Student: The target is SecB, the protein-export chaperone of Gammaproteobacteria: MNIQIKGSVLDFFKLEKSNWVDESLSDDKCNGELSFGFTPEFYDDSKAYDIVFNMKFNHREGIEFTMMYRAQFITDDVITDEFKESPFVFVNSPAIAYPFLRAYVSNVLLMSGYEPMMLPTINFQKLYKDKQAKDKMSSNTL

The starting minibinder has 79 residues: MSMEEKVKEAEAELEVEVEKAVERLKARGDLRLAKRYAGMMRRLKEYVELLLNAPDYTDYEARSFIALMQQLKQMAKNQ

This is the structural model for those sequences.
């Protein structure tokens, strides 16, 4: 099974100033945590699927940054149920797409007049292994 | 020419044009836009250091950023 990124689409993007904040509290004291994840999306009778990245970040300059970024993939064979749960989908696909997402985020922040943010290095293989461990734990507990 | 050298070259070319644009904007009284260009350049230089020091940056990321800097250079020239 071979996979190839075909393109990307920005489904949603919001850059919004935070609600009212005391000026003494808006000065670097409210650095937010990055909320980041991705969801595979599959289509009937297709050799195509998407990896949809979802992220939210409260930037220390008093803005909320929200993005839904859709990376589009194609396969050389019909997608099976086994493929849908495979490392091709949960490791290789997001790893291939991530540099595009990381470039887009930094460029958008810079062009919008904000301090750029370098998205962190992500170990997608470790995330997949952790997911598998949780799935086994859930299966064992009814 | 290495990707690092290409990024630094694009940065230097942009900085020259931004400095010229800021002076022209100040001379014609457009102080808000002059501040915006100067602020943009400062943040951009900080990001160049983040990018080039990241252990896993890709050629795509660097080329994407070079393309952005070339676009910004043309915008600065038009000021």
């Amino acid at each position: 099974m071979n996979i190839q990124i075909k393109g990307s689409v920005l489904d949603f993007f919001k850059l919004e100033k935070s609600n009212w904040v005391d000026e003494s509290l808006s000065d670097d004291k409210c650095n937010g945590e990055l909320s980041f994840g991705f969801t595979p999306e599959f289509y009937d009778d297709s050799k195509a699927y998407d990896i949809v990245f979802n992220m939210k970040f409260n930037h220390r300059e008093g803005i909320e940054f929200t993005m839904m970024y859709r990376a589009q993939f194609i396969t050389d064979d019909v997608i099976t149920d086994e493929f849908k749960e495979s490392p091709f989908v949960f490791v290789n696909s997001p790893a291939i797409a991530y540099p595009f997402l990381r470039a887009y985020v930094s460029n958008v922040l810079l062009m919008s007049g904000y301090e750029p943010m370098m998205l962190p290095t992500i170990n997608f293989q470790k995330l997949y292994k952790d997911k598998q461990a949780k799935d086994k734990m859930s299966s064992n507990t009814l | 020419m290495s990707m690092e050298e290409k990024v630094k070259e694009a940065e230097a070319e942009l900085e020259v044009e931004v400095e010229k644009a800021v002076e022209r904007l100040k001379a014609r009284g457009d102080l808000r836009l002059a501040k915006r260009y100067a602020g943009m350049m400062r943040r951009l230089k900080e990001y160049v250091e983040l990018l080039l020091n990241a252990p896993d940056y890709t050629d795509y990321e660097a080329r994407s950023f070079i393309a952005l800097m070339q676009q910004l250079k043309q915008m600065a020239k038009n000021q």

Where do they meet?

Tutor: The binder's second and third helices and their connecting loop cover a helical stretch of SecB, from Pro99 to Met111, and the loop that follows, through Thr121. The structures and all changes in binding are computational estimates, not measurements. Each round mutates the reference, meaning the best binder so far.

Student: Is the arginine 43 to aspartate variant expected to bind worse?

Tutor: Yes, worse. Arg43, on the second helix, hydrogen-bonds to the backbone of SecB's Gly113 and lies against its Tyr114 and Glu115. Aspartate gives no reliable pose, perhaps because it is short and repelled by that glutamate.

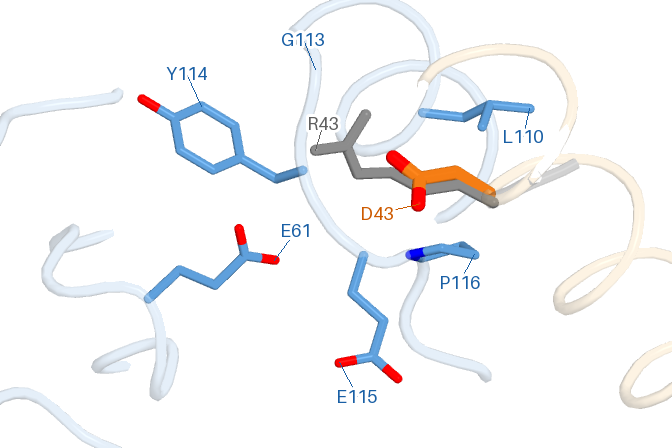
Arginine 43 to aspartate, overlaid on the earlier pose near SecB's Gly113, Tyr114 and Glu115, with the old side chain gray, the new orange and target residues blue. Only one of the repeated predictions is pictured each time, with dashes for its possible hydrogen bonds; the description keeps to bonds found in a majority of the models.

Student: Is tyrosine 60 to aspartate predicted to strengthen binding?

Tutor: No, it appears to weaken it. Tyr60, on the third helix, rests against SecB's Phe100. The variant cannot be placed confidently, plausibly because a small acid cannot replace that aromatic contact.

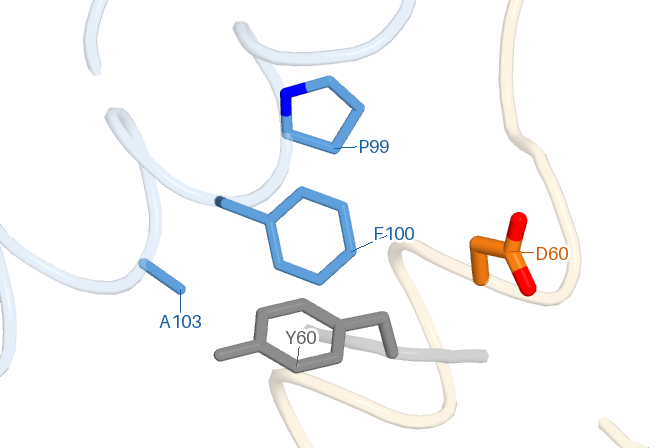
Tyrosine 60 to aspartate, beside SecB's Phe100.

Student: Would ordering glutamate 46 to arginine give me a better binder?

Tutor: Yes, a far better one by prediction, and it becomes the reference. Glu46, on the second helix, sits near SecB's Glu115, so removing its negative charge probably relieves repulsion. Arg46 leans on SecB's Pro116, as the binder's Arg43 and Leu50 now do too. Binder Tyr47 trades contact with SecB's Met118 for Leu110.

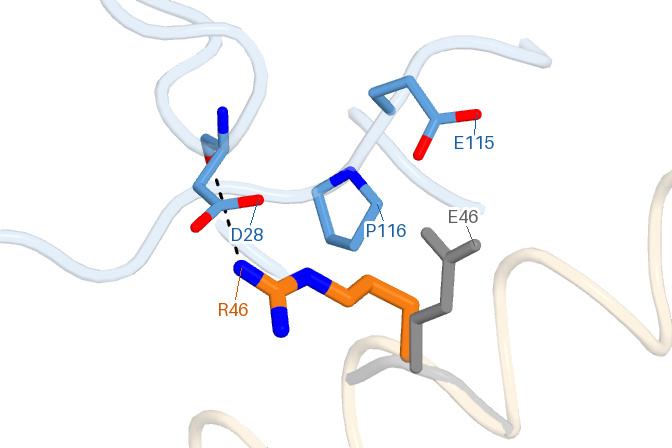
Glutamate 46 to arginine, with SecB's Asp28, Glu115 and Pro116.

Student: Is leucine 51 to tryptophan going to make binding worse?

Tutor: Yes, far worse in the predictions. Leu51, on the second helix, only grazes SecB's Met118, and tryptophan yields no dependable pose. So faint a contact does not explain the loss.

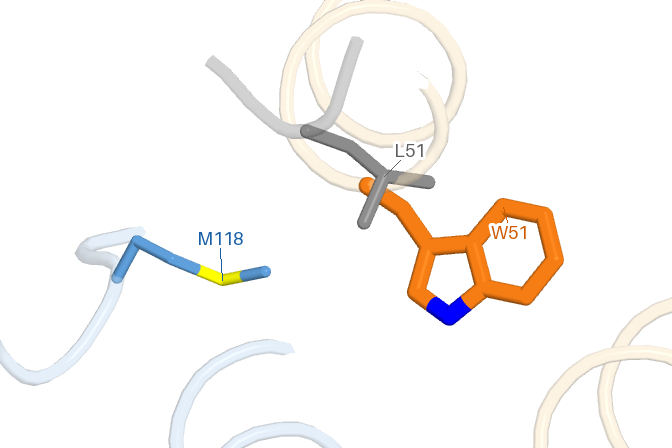
Leucine 51 to tryptophan, near SecB's Met118.

Student: Is the leucine 50 to tryptophan variant predicted to bind more strongly?

Tutor: No, far more weakly. Leu50 fits against SecB's Pro116, whereas the variant has no trustworthy placement. The double ring may be too bulky.

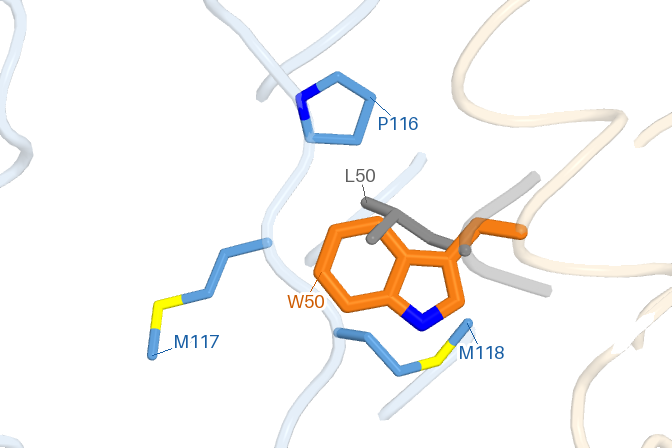
Leucine 50 to tryptophan, with SecB's Pro116, Met117 and Met118.

Student: Would leucine 50 to phenylalanine be a better one to order?

Tutor: No, it is predicted to bind far worse. Again the pose is uncertain, suggesting that even a single ring fits poorly where leucine meets SecB's Pro116.

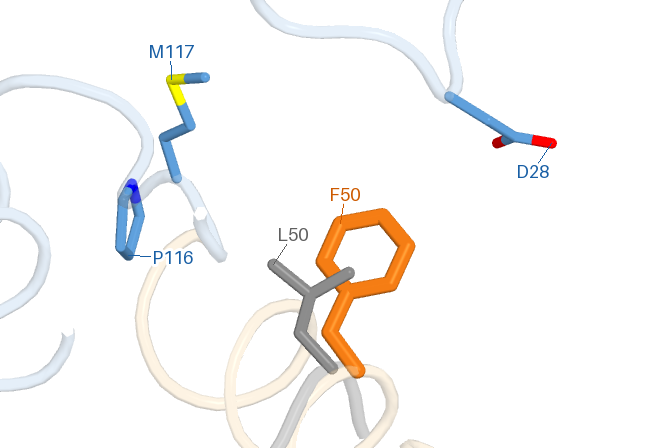
Leucine 50 to phenylalanine, with SecB's Asp28, Pro116 and Met117.

Student: Should I expect worse binding from leucine 72 to phenylalanine?

Tutor: No, predicted binding is better, and Phe72 joins Arg46 in the reference. Leu72, on the third helix, touches SecB's Met111 in the starting design but has no consistent partner once Arg46 is present. Phenylalanine makes that contact, probably through its longer hydrophobic reach.

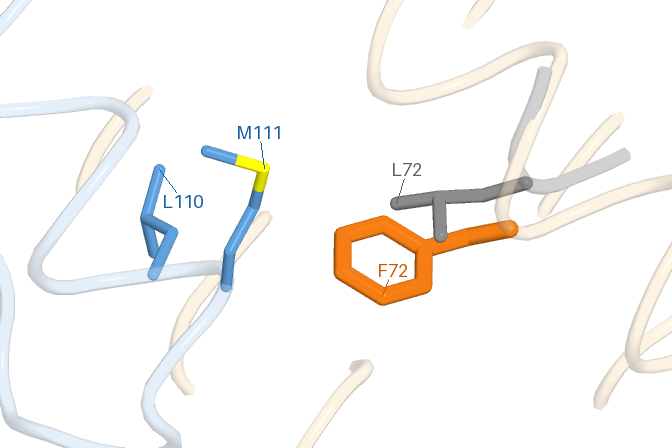
Leucine 72 to phenylalanine, beside SecB's Leu110 and Met111.

Student: Does glutamate 61 to aspartate strengthen predicted binding?

Tutor: No, it weakens it greatly. The binder's Glu61, on the third helix, touches SecB's Pro99 and Ala103 and forms a salt bridge with its Arg102. The shorter aspartate loses only the alanine among these, but the pose shifts. Binder Arg42 and Arg43 lose contacts with SecB's loop, while binder Arg36 and Met40 gain some. Length seems to matter even with charge preserved.

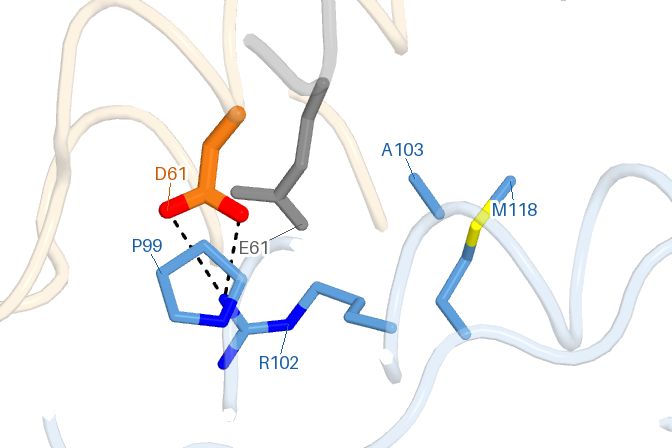
Glutamate 61 to aspartate, with SecB's Pro99, Arg102 and Ala103.

Student: Would ordering phenylalanine 65 to tyrosine improve on the reference?

Tutor: No, expect a far worse binder. Phe65, on the third helix, presses on SecB's Leu110, while tyrosine merely brushes its Asn107. Binder Arg46 and Leu50 also leave SecB's Pro116. The added hydroxyl may be unwelcome on this hydrophobic patch.

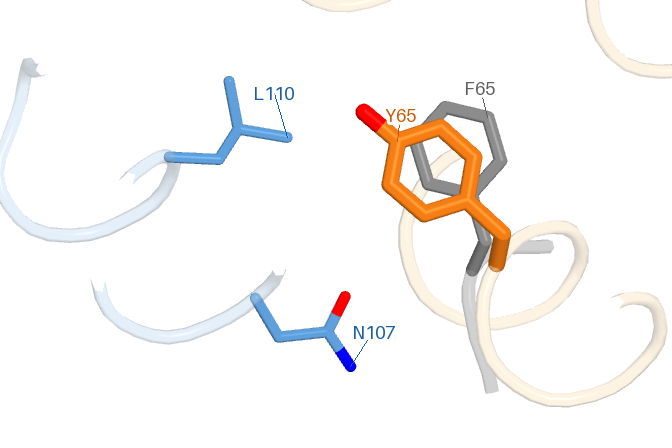
Phenylalanine 65 to tyrosine, near SecB's Asn107 and Leu110.

Student: Is the tyrosine 47 to glutamine variant going to bind worse?

Tutor: Yes, far worse as modelled. Tyr47, on the second helix, hydrogen-bonds to SecB's Ser106 and lies against its Leu110 and Pro116. Glutamine instead bonds to the backbone of SecB's Met118 in a different pose, suggesting that tyrosine helps seat the binder.

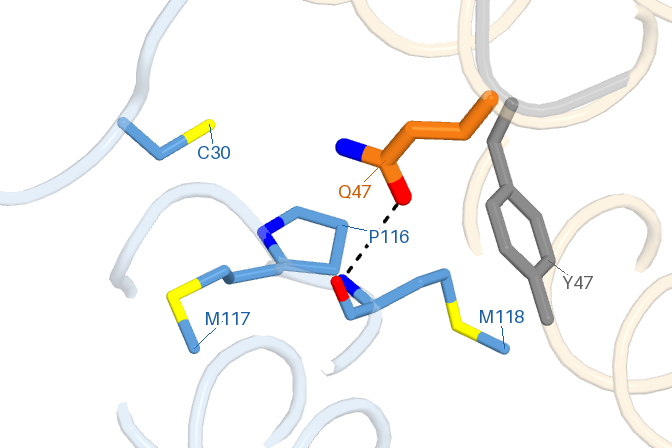
Tyrosine 47 to glutamine, with the old binder overlaid on the new pose near SecB's Pro116 and Met118.

Student: Is aspartate 56 to glutamate predicted to tighten binding?

Tutor: No, binding appears much weaker. From the binder's loop, Asp56 holds SecB's Arg102 by a salt bridge and a backbone hydrogen bond, and also hydrogen-bonds to its Thr121. Glutamate scarcely meets the arginine, so the extra carbon probably spoils a precise geometry.

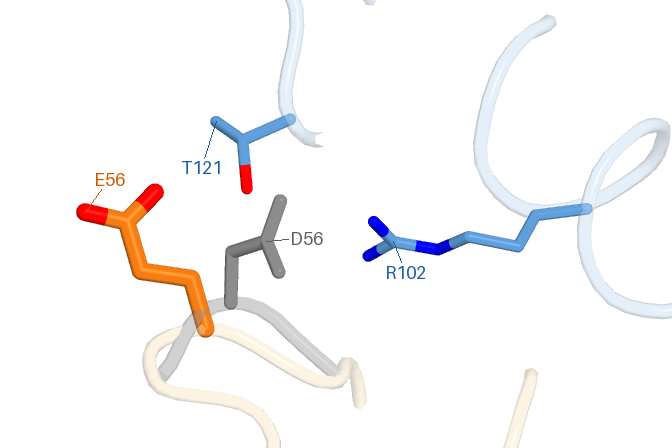
Aspartate 56 to glutamate, with SecB's Arg102 and Thr121.

Student: Would I get a better binder by ordering tyrosine 47 to lysine?

Tutor: No, the prediction is far worse. Lysine keeps tyrosine's partners and adds a hydrogen bond to SecB's Asn107, though binder Ala54 leaves SecB's Met118. These contacts hardly explain the drop; burying a charge in place of a ring may be costly.

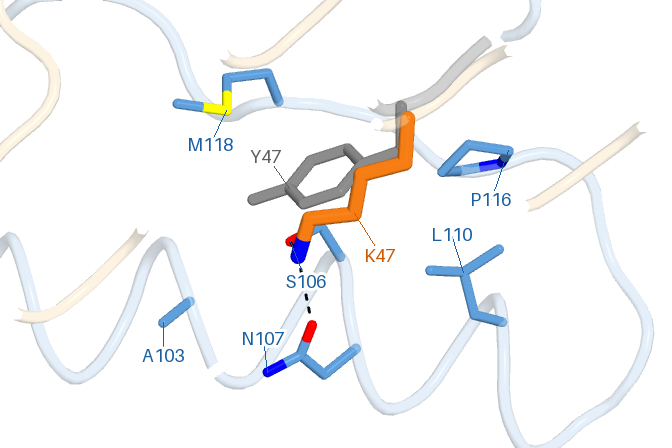
Tyrosine 47 to lysine, among SecB's Ser106, Asn107, Leu110 and Pro116.

Student: Is glutamate 61 to isoleucine expected to hurt binding?

Tutor: Yes, severely. Isoleucine cannot form glutamate's salt bridge with SecB's Arg102, which may be partly why no convincing pose emerges.

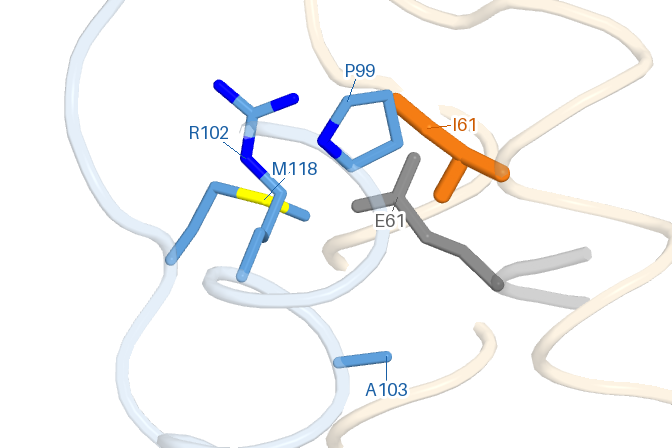
Glutamate 61 to isoleucine, near SecB's Pro99, Arg102 and Ala103.

Student: Is the leucine 51 to tyrosine variant predicted to bind more strongly?

Tutor: No, much more weakly. Leucine's light touch on SecB's Met118 gives way to no lasting contact, and the pose shifts, pulling binder Arg42 from SecB's Glu115. As with tryptophan, a large ring might disturb how the binder's helices sit.

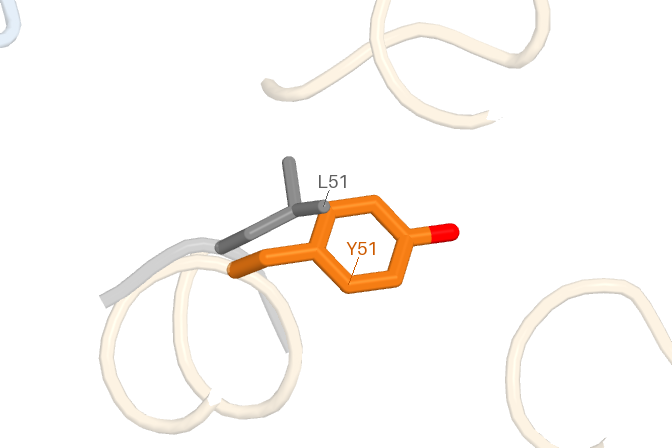
Leucine 51 to tyrosine, with the old binder overlaid on the new pose.

Student: Would ordering leucine 50 to lysine give me a better binder?

Tutor: No, a far worse one by prediction. Lysine gives up SecB's Pro116 and only skims its Met118. Binder Arg46 loses SecB's Pro116 and Asp28, and replaces binder Arg42 in pairing with SecB's Glu115. A compact hydrophobic side chain seems to suit the proline best.

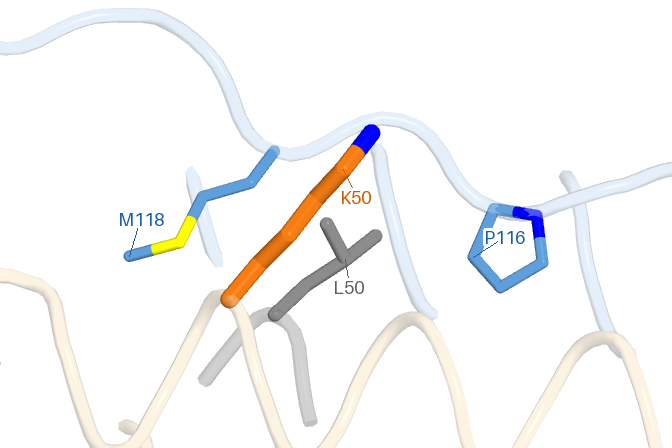
Leucine 50 to lysine, with SecB's Pro116 and Met118.

Student: Is phenylalanine 65 to glutamine going to weaken binding?

Tutor: Yes, computed binding is far worse. Packing against SecB's Leu110 dwindles to a glancing contact, and binder Leu50 and Leu68 lose contacts too. A polar amide probably cannot substitute for the nonpolar ring.

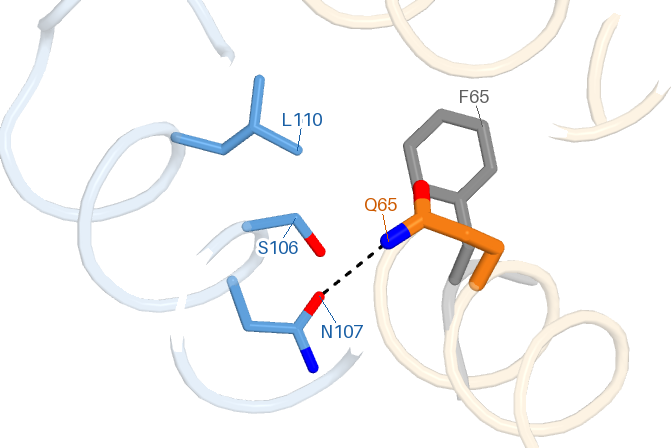
Phenylalanine 65 to glutamine, near SecB's Ser106, Asn107 and Leu110.

Student: Is glutamate 61 to phenylalanine predicted to strengthen binding?

Tutor: No, it appears far weaker, with no reliable pose. The mutation removes the charge paired with SecB's Arg102 and may crowd its Pro99 and Ala103.

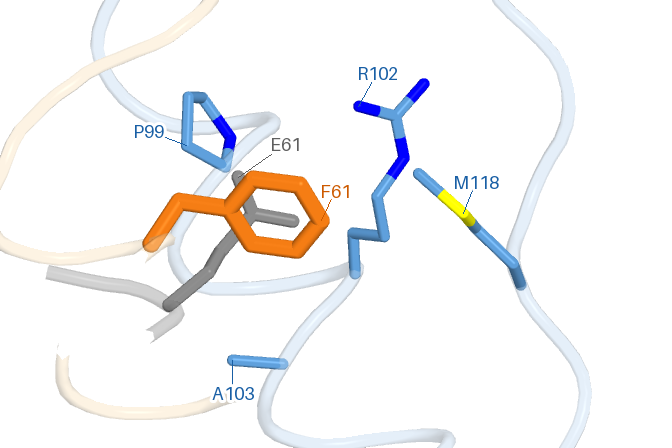
Glutamate 61 to phenylalanine, with SecB's Pro99, Arg102 and Ala103.

Student: Which design comes out best overall?

Tutor: The one carrying glutamate 46 to arginine and leucine 72 to phenylalanine, predicted to bind far better than the start: MSMEEKVKEAEAELEVEVEKAVERLKARGDLRLAKRYAGMMRRLKRYVELLLNAPDYTDYEARSFIALMQQFKQMAKNQ

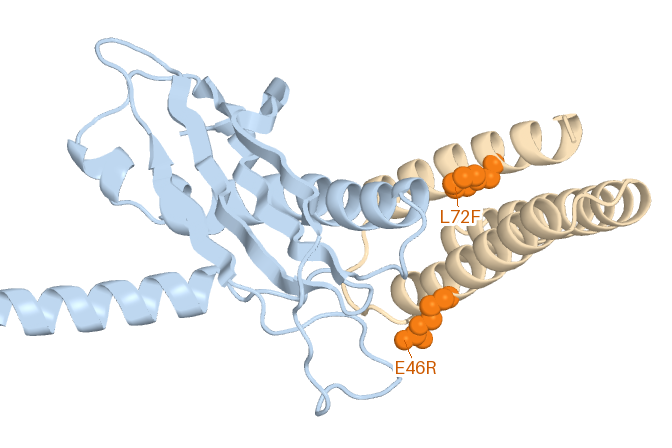
The final complex, with SecB pale blue, the binder pale orange and the changed side chains, Arg46 and Phe72, as orange spheres.

Student: What does SecB want from a binder?

Tutor: Along SecB's loop, the predictions favor binder arginines at 42, 43 and 46, around the target's Glu115 and Pro116, with leucine at 50 against that proline. Binder Tyr47 spans the loop and helix, supplying both a ring and a hydrogen bond.

Along SecB's helix, they favor hydrophobic cover: binder Tyr60 on the target's Phe100, and binder Leu44, Phe65, Leu68 and Phe72 over its Leu110 and Met111. SecB's Arg102 is best matched by acids of particular lengths, aspartate at binder position 56 and glutamate at 61.

In the binder, the predictions argue against acids at 43, 46 or 60, aromatic rings at 50 or 51, lysine at 47 or 50, glutamine at 47, and added polarity at 65.